Side-chain preferences of a nanobody against a poly(3-hydroxyalkanoate) depolymerase

A histidine on a β-strand marked the site studied here, on a poly(3-hydroxyalkanoate) depolymerase from Actinomycetes. Beside it ran a helix bearing both acidic and nonpolar side chains. The binder was a 118-residue nanobody, numbered sequentially along its chain. All structures and binding effects described here were predicted by computation, and none was measured in a laboratory.

Target sequence: MTVGGRTLRVAVRPGTDDEVPPLLLMNGIGASLEVLQPLVDALDPRRTAIRFDVPGVGGSPRPVVPYVLSTLTPVVAGLLDRLGHTGQVDVLGLSWGGGLAQQFAVQHRRRCRRLVLAATGTGTLMVPAHPQVLARMLTPRRHRDPEYAREIAGLIYGGTMRTDPERAATALHTHTRVGPRRGYYYQLAASTGWSSLPFLRLIRQPTLVIAGDDDPIIPVVNARLMARLIPRAQLHVYRGGHIALITESDELAPVIDGFLDD

Starting nanobody sequence: EVQLVESGGGLVQPGGSLRLSCAASGYTVSDWTNGWYRQAPGKGREFVAAIYRRGRTAYADSVKGRFTISRDNSKNTVYLQMNSLRAEDTAVYYCAAISFGEESRLYWGQGTQVTVSS

Predicted complex (target, then binder):
Amino acid sequence: MTVGGRTLRVAVRPGTDDEVPPLLLMNGIGASLEVLQPLVDALDPRRTAIRFDVPGVGGSPRPVVPYVLSTLTPVVAGLLDRLGHTGQVDVLGLSWGGGLAQQFAVQHRRRCRRLVLAATGTGTLMVPAHPQVLARMLTPRRHRDPEYAREIAGLIYGGTMRTDPERAATALHTHTRVGPRRGYYYQLAASTGWSSLPFLRLIRQPTLVIAGDDDPIIPVVNARLMARLIPRAQLHVYRGGHIALITESDELAPVIDGFLDD
Amino acid sequence: EVQLVESGGGLVQPGGSLRLSCAASGYTVSDWTNGWYRQAPGKGREFVAAIYRRGRTAYADSVKGRFTISRDNSKNTVYLQMNSLRAEDTAVYYCAAISFGEESRLYWGQGTQVTVSS
Repeated sequence: MTVGGRTLRVAVRPGTDDEVPPLLLMNGIGASLEVLQPLVDALDPRRTAIRFDVPGVGGSPRPVVPYVLSTLTPVVAGLLDRLGHTGQVDVLGLSWGGGLAQQFAVQHRRRCRRLVLAATGTGTLMVPAHPQVLARMLTPRRHRDPEYAREIAGLIYGGTMRTDPERAATALHTHTRVGPRRGYYYQLAASTGWSSLPFLRLIRQPTLVIAGDDDPIIPVVNARLMARLIPRAQLHVYRGGHIALITESDELAPVIDGFLDD
Repeated sequence: EVQLVESGGGLVQPGGSLRLSCAASGYTVSDWTNGWYRQAPGKGREFVAAIYRRGRTAYADSVKGRFTISRDNSKNTVYLQMNSLRAEDTAVYYCAAISFGEESRLYWGQGTQVTVSS
């Protein structure tokens, strides 16, 4: 699908009820849309679920020029238009996708009904991860090498990945498409220098902030801060790490569905 | 203090029925999301059913058509009616609640054993 001169791979799980708003899912850094499949499977089947690969990730062609979050959100809005979703949608952003979701919510205010911010922070101005964790996030190696993903899973994902790291390798590598290496760096560049901290109070939509208490990439204090500053926020803190939304989808999906049903 | 107390588990033959009850205290069942999960030996905890604040229900595919979740607001109790029970339904069943407000939390009951055996 081509929107605003950018070609994006899209996956739509049709909902069984047209009156339920569709859910747009925005993925973590370097992850193809298949990584979200366990969550989509666990979510309410009445709800249409929309996933896409960010330019240069998964099955989406690499961009000719770099993008920033504010220039990507109009492409996402155009994607929704081309799918026939010209009104409001619900938006869920995971990790890097949480930054895109925050930007989308403020920039396309009338297109976003409810916002879910999962395992994410405020960008450059957030409370940072430990340097060891940050160093491993500088390259896409964990998305390209299952054995490496297993080796570092406990360090960077926390939670049950400390005792069962094979789940991280499975989550990142089962049925996934590996995109060009350059796409990962476009995502890093897009989030460098970006922060939602100055505009959190302008996010007016009802918002669920959902975060793990053992997330080495996004310290939980960031979720507490977002929940305090976003006017209509709820905070849900679970016991677990960064990728629990994928690895523990069955426990967490009802939290999301309950919030979206309001 | 939020408490969830399950009852109604037991041993039942295949094809039989059981009704689980979850007596809730510390909150009103219609104000929160309530649900049932189960855990078979050696397996992870599995979603079974939920009833949301506005009354909509959801079920795992494995139990759809056989199980019914309901609530009685006057008794502050959540129920799981389990019909046409099978051996694979054998598990510890947990009542769960998800609070709403500025901070959402997930609460668990102690669990009740359901065994389906000839």

In the starting model, the nanobody's CDR3 lay along the target strand at Leu235 and His236, while its CDR2 and framework faced the helix running from Asp250 to Asp261. Each design was made from the current lead, initially this starting sequence, and compared with it. All edits were in the nanobody.

1. Y52T/I98L/L106F was predicted to be very harmful. In the current lead, Tyr52 of CDR2 rested on the target's Asp257 and Gly258, Ile98 of CDR3 covered Pro254 and Val255, and Leu106 only grazed His236. The variant could not be placed reliably on the target. A short threonine may have left the helix surface uncovered, but the loss could not be assigned to any one edit.

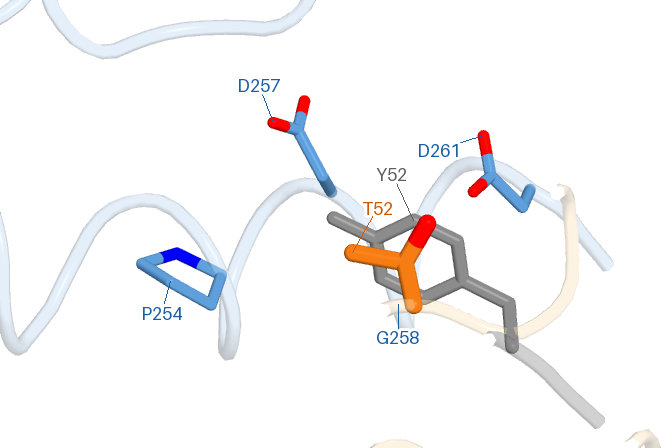
Y52T is shown near the target's Pro254, Asp257, Gly258 and Asp261, with the old side chain gray, the new one orange and target residues blue, as in all close-ups. These views use one predicted model apiece and draw its polar contacts as dashes; the text goes by what most predictions agree on, which may be fewer bonds.

2. With R56K/I98Y/F100Y, predicted affinity was much lower, and no dependable binding mode emerged. Arg56 of CDR2 had formed salt bridges with the target's Asp44 and Asp261, despite the like charge of target Arg46 nearby, and Phe100 of CDR3 had leaned on Gln234. Lysine kept the charge but lacked the broad guanidinium group suited to spanning carboxylates. Tyrosine at 98 may also have been too bulky for the patch at Pro254 and Val255.

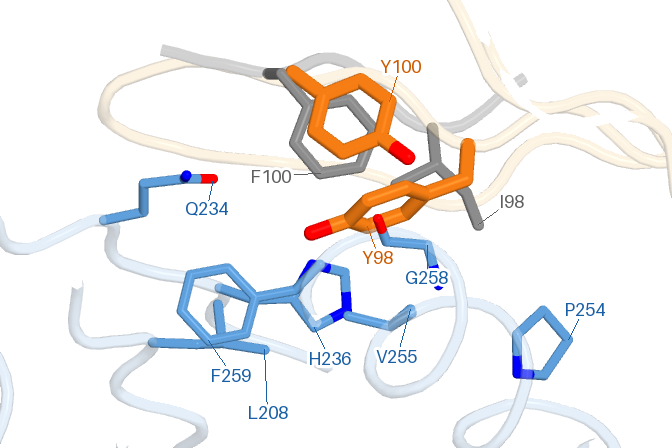
I98Y and F100Y are shown with the target's Leu208, Gln234, His236, Pro254, Val255, Gly258 and Phe259.

3. Y52M/I98H/E102R was predicted to be harmful, and its position on the target was uncertain. Glu102 of CDR3 had paired with the target's Leu235 through the backbone, a bond that need not depend on the side chain. The other edits exchanged a flat ring for a flexible chain and put a polar ring against nonpolar Pro254 and Val255. The effect of the arginine itself remained unresolved.

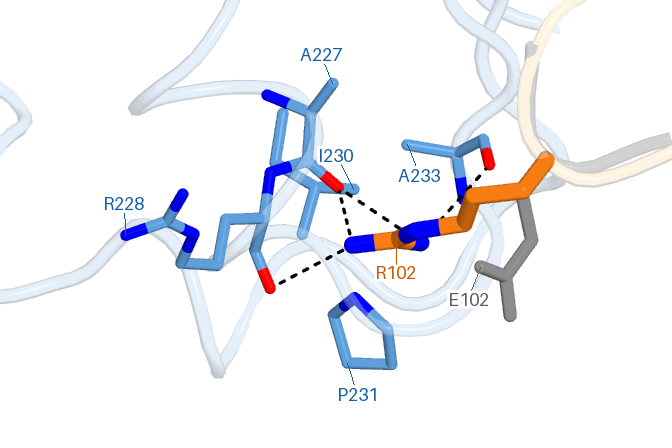
E102R is shown with the target's Ala227, Arg228, Ile230, Pro231 and Ala233.

4. Predicted affinity fell sharply with R54S/E103S/R105K. All of these positions had been peripheral: Arg54 of CDR2 brushed the target's Asp261 and Asp262, while in CDR3 Glu103 brushed Arg224 and Leu235, and Arg105 brushed His236. Such light contacts did not explain why the variant lacked a credible docked position.

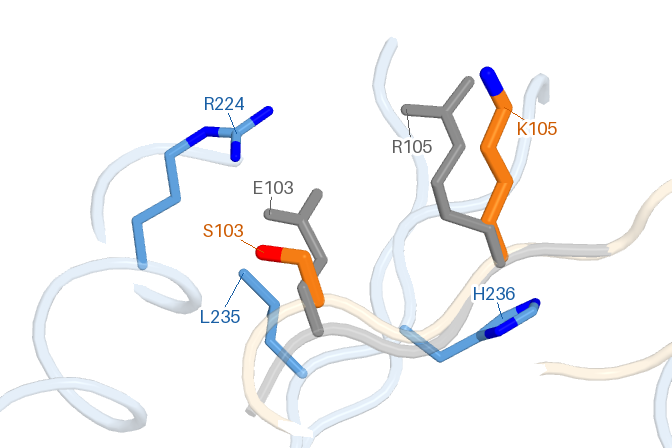
E103S and R105K are shown, with the variant laid onto the earlier design's pose, near the target's Arg224, Leu235 and His236.

5. E103Y/S104R/L106F, all in CDR3, was predicted to be very helpful. Tyr103 settled on the target's Leu235, and Phe106 covered His236 and Val255, where their predecessors had made only glancing contact. Arg104 gave up the serine's side-chain hydrogen bond to His236 but kept the backbone bonds to Leu235 and His236. It also hydrogen-bonded to Gln234, lay against Phe259 and formed a salt bridge with Asp262. Elsewhere, framework Phe47 gained contact with the target's Asp250, and Tyr52 with Pro254. The rings plausibly buried exposed surface, although no edit was isolated. This design became the current lead.

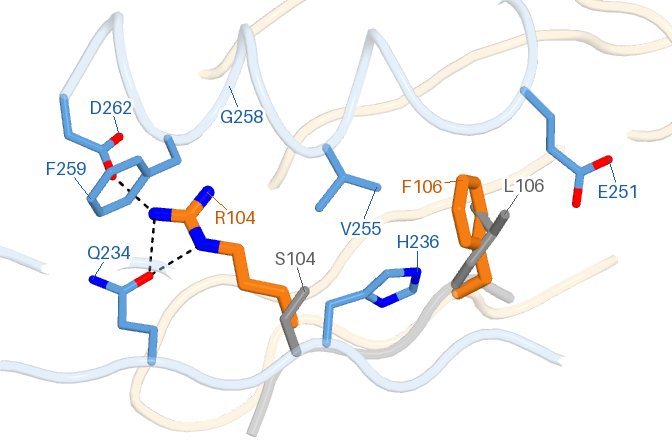
S104R and L106F are shown with the target's Gln234, His236, Glu251, Val255, Gly258, Phe259 and Asp262.

6. For R53Y/R105Y, predicted affinity was far lower, and the model found no trustworthy arrangement. Arg53 of CDR2 had formed a salt bridge with the target's Asp262, which a neutral tyrosine could not reproduce, whereas Arg105 had scarcely reached His236. Removing positive charge beside an acidic surface was a plausible cause.

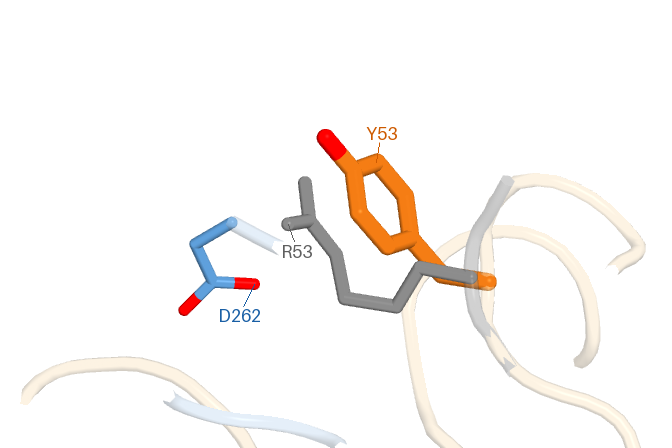
R53Y is shown, with the variant laid onto the earlier design's pose, near the target's Asp262.

7. G101I/F106Y was also predicted to be very harmful, leaving the complex poorly defined. Gly101 of CDR3 had only skimmed the target's Gln234, but a branched residue there may have restricted the loop's shape. Tyrosine at 106 added a hydroxyl to the ring that had covered His236 and Val255, which could be costly if buried without a partner. Either edit might have been responsible.

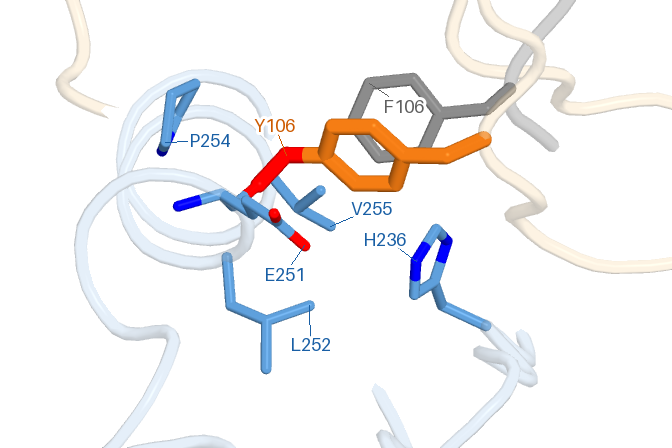
F106Y is shown with the target's His236, Glu251, Leu252, Pro254 and Val255.

8. The single edit E102K gave much higher predicted affinity. Lys102 retained the backbone pairing with the target's Leu235 and added hydrogen bonds to the backbone of Ala227 and Ala233. An ammonium group can donate to carbonyl oxygens, as a glutamate cannot, which probably explained the gain. Arginine can donate too, but in design 3 it had been accompanied by edits on the helix-facing side. Lys102 was carried forward in the current lead.

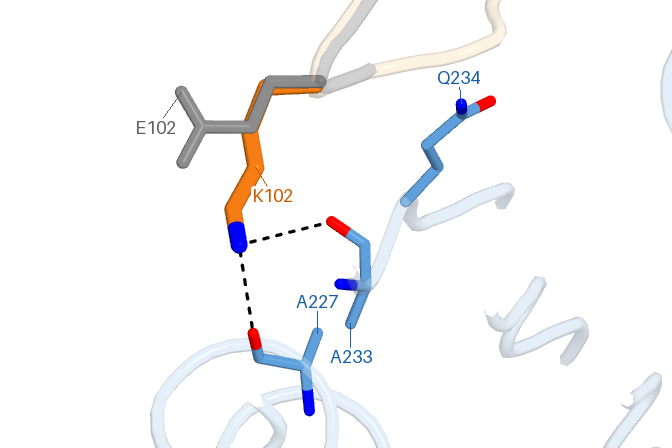
E102K is shown with the target's Ala227, Ala233 and Gln234.

9. R56K/K102L lowered predicted affinity greatly, and the variant had no reliable placement. Leucine could not make the side-chain hydrogen bonds that Lys102 had offered to the target's Ala227 and Ala233. At the same time, lysine replaced the arginine bridging Asp44 and Asp261. R56K had now appeared in two unfavorable designs, although never alone.

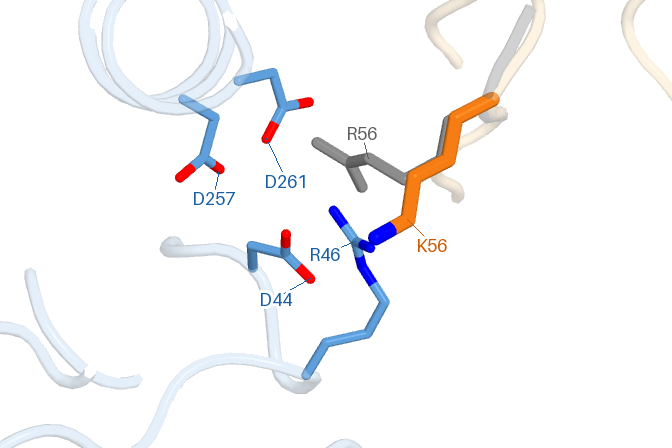
R56K is shown, with the variant laid onto the earlier design's pose, near the target's Asp44, Arg46, Asp257 and Asp261.

10. A large drop in predicted affinity followed I98Y/R104K/R105N, again without a well-defined complex. Ile98 had sat on the target's Pro254 and Val255. Arg104 had bonded to the strand, touched Val255 and Phe259 and paired with Asp262, while Arg105 had been marginal. As in design 2, crowding by Tyr98 was a possible cause that could not be separated from the accompanying edits.

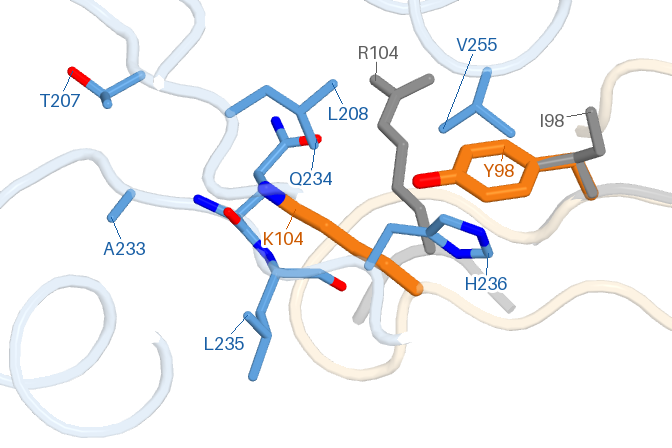
R104K and I98Y are shown, with the variant laid onto the earlier design's pose, near the target's Thr207, Leu208, Ala233, Gln234, Leu235, His236 and Val255.

11. T33I, in CDR1, was predicted to be harmful. Thr33 had just reached the target's Gly258, and isoleucine pressed against it more fully. The added contact did not account for the decline, though the small size or the hydroxyl of threonine may have suited this position better.

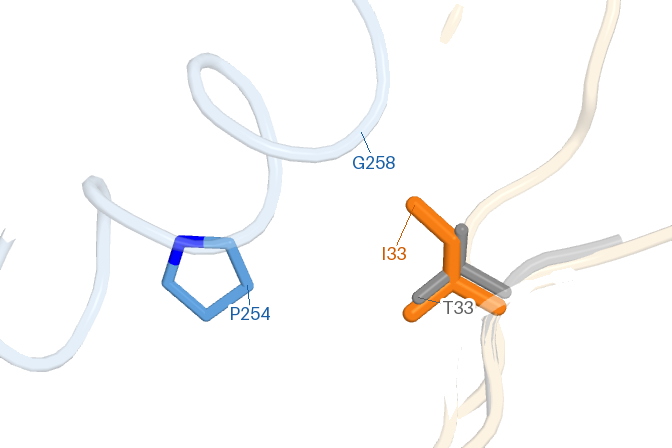
T33I is shown with the target's Pro254 and Gly258.

12. Predicted affinity was lower with Y52W. Tryptophan kept the tyrosine's contacts with the target's Pro254, Asp257 and Gly258, and added a hydrogen bond to the backbone of Pro254. However, framework Tyr37 lost the hydrogen bond it had made in the current lead to the backbone of Glu251. The larger ring may have nudged the nanobody along the helix, so that a local gain carried a cost elsewhere.

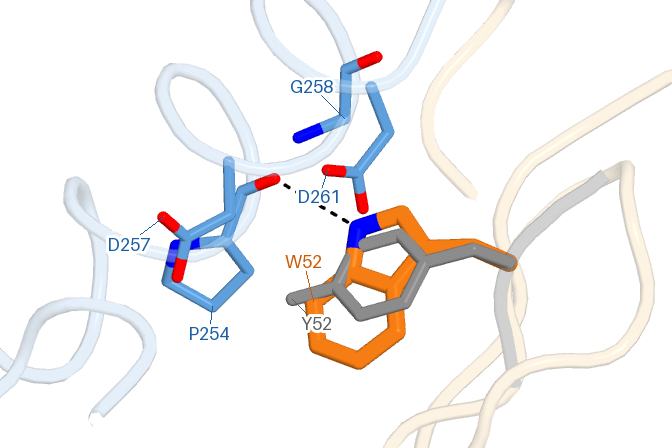
Y52W is shown with the target's Pro254, Asp257, Gly258 and Asp261.

13. F100M/R104S was predicted to be helpful. Phe100 had by then rested on the target's Asp262, whereas methionine only brushed Gly258, Phe259 and Asp262. Restoring Ser104 sacrificed the arginine's salt bridge and its hydrogen bond to Gln234, but kept the backbone bonds and recovered the side-chain hydrogen bond to His236. The slimmer pair may have relieved crowding between strand and helix, though neither edit could be credited alone. Arg104 was evidently dispensable in this context, and the design became the current lead.

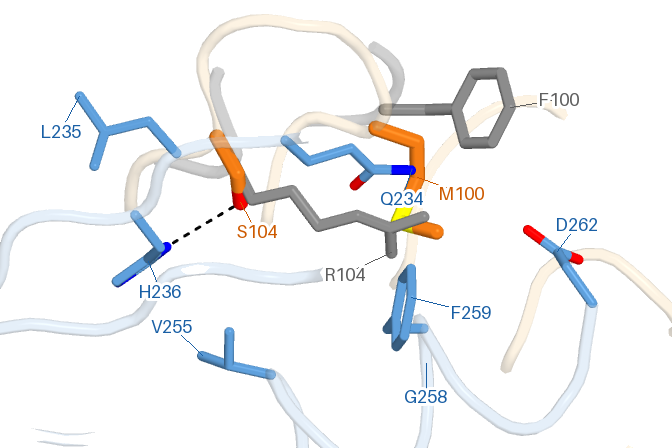
R104S and F100M are shown with the target's Gln234, Leu235, His236, Val255, Gly258, Phe259 and Asp262.

14. With Y52S/R53K/I98P, predicted affinity was much lower. Ser52 retained only a faint contact with the target's Pro254, and Pro98 left Pro254 and Val255 for His236. Lys53 kept the salt bridge to Asp262 and added a hydrogen bond to the backbone of Gly258. The whole nanobody shifted: Phe47 lost Pro254 and gained Glu251, Tyr37 lost its bond to Glu251, and Arg56 lost its salt bridge with Asp44. Shrinking the side chains that covered the helix probably allowed this slippage.

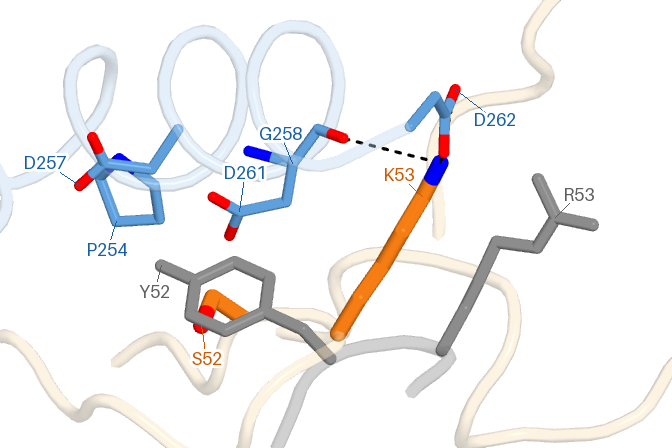
R53K and Y52S are shown with the target's Pro254, Asp257, Gly258, Asp261 and Asp262.

Design 13 was the best overall. It differed from the start by F100M/E102K/E103Y/L106F, had a confidently modelled interface, and was predicted to bind far more strongly.

Final nanobody sequence: EVQLVESGGGLVQPGGSLRLSCAASGYTVSDWTNGWYRQAPGKGREFVAAIYRRGRTAYADSVKGRFTISRDNSKNTVYLQMNSLRAEDTAVYYCAAISMGKYSRFYWGQGTQVTVSS

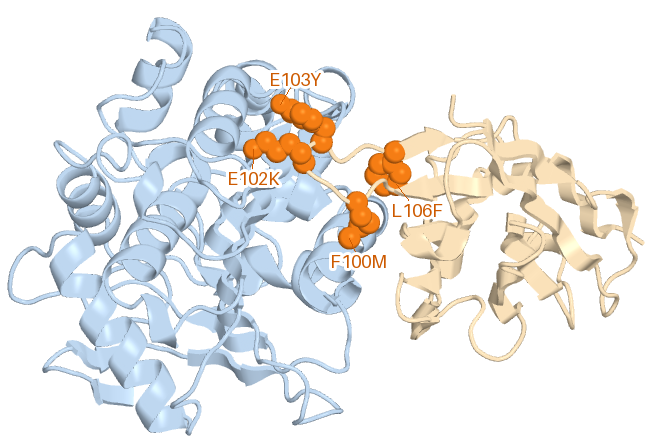
The whole final complex is shown with the target pale blue, the nanobody pale orange and the side chains that differ from the start as orange spheres.

Along the target strand, the predictions favored CDR3 backbone pairing with Leu235 and His236, and a lysine at 102 donating to the target backbone near Ala227. They also favored, as parts of combined edits, Tyr103 over Leu235, Phe106 over His236 and Val255, and a small hydrogen-bonding Ser104 together with a flexible Met100.

On the helix, they favored a branched, nonpolar Ile98 over Pro254 and Val255, and a tyrosine at 52 lying across Gly258, supported by framework Tyr37 and Phe47. The target's acidic rim was met by the nanobody's arginines: Arg45 at Glu251, Arg53 at Asp262, and Arg56 at Asp44 and Asp261.

The clearest edits to avoid were T33I and Y52W, each of which added contact yet lowered predicted affinity on its own. Every design that replaced Ile98, Arg53, Arg56, Gly101 or Arg105, or put a hydroxyl on Phe106, also fared worse, but those cautions rested on combined edits.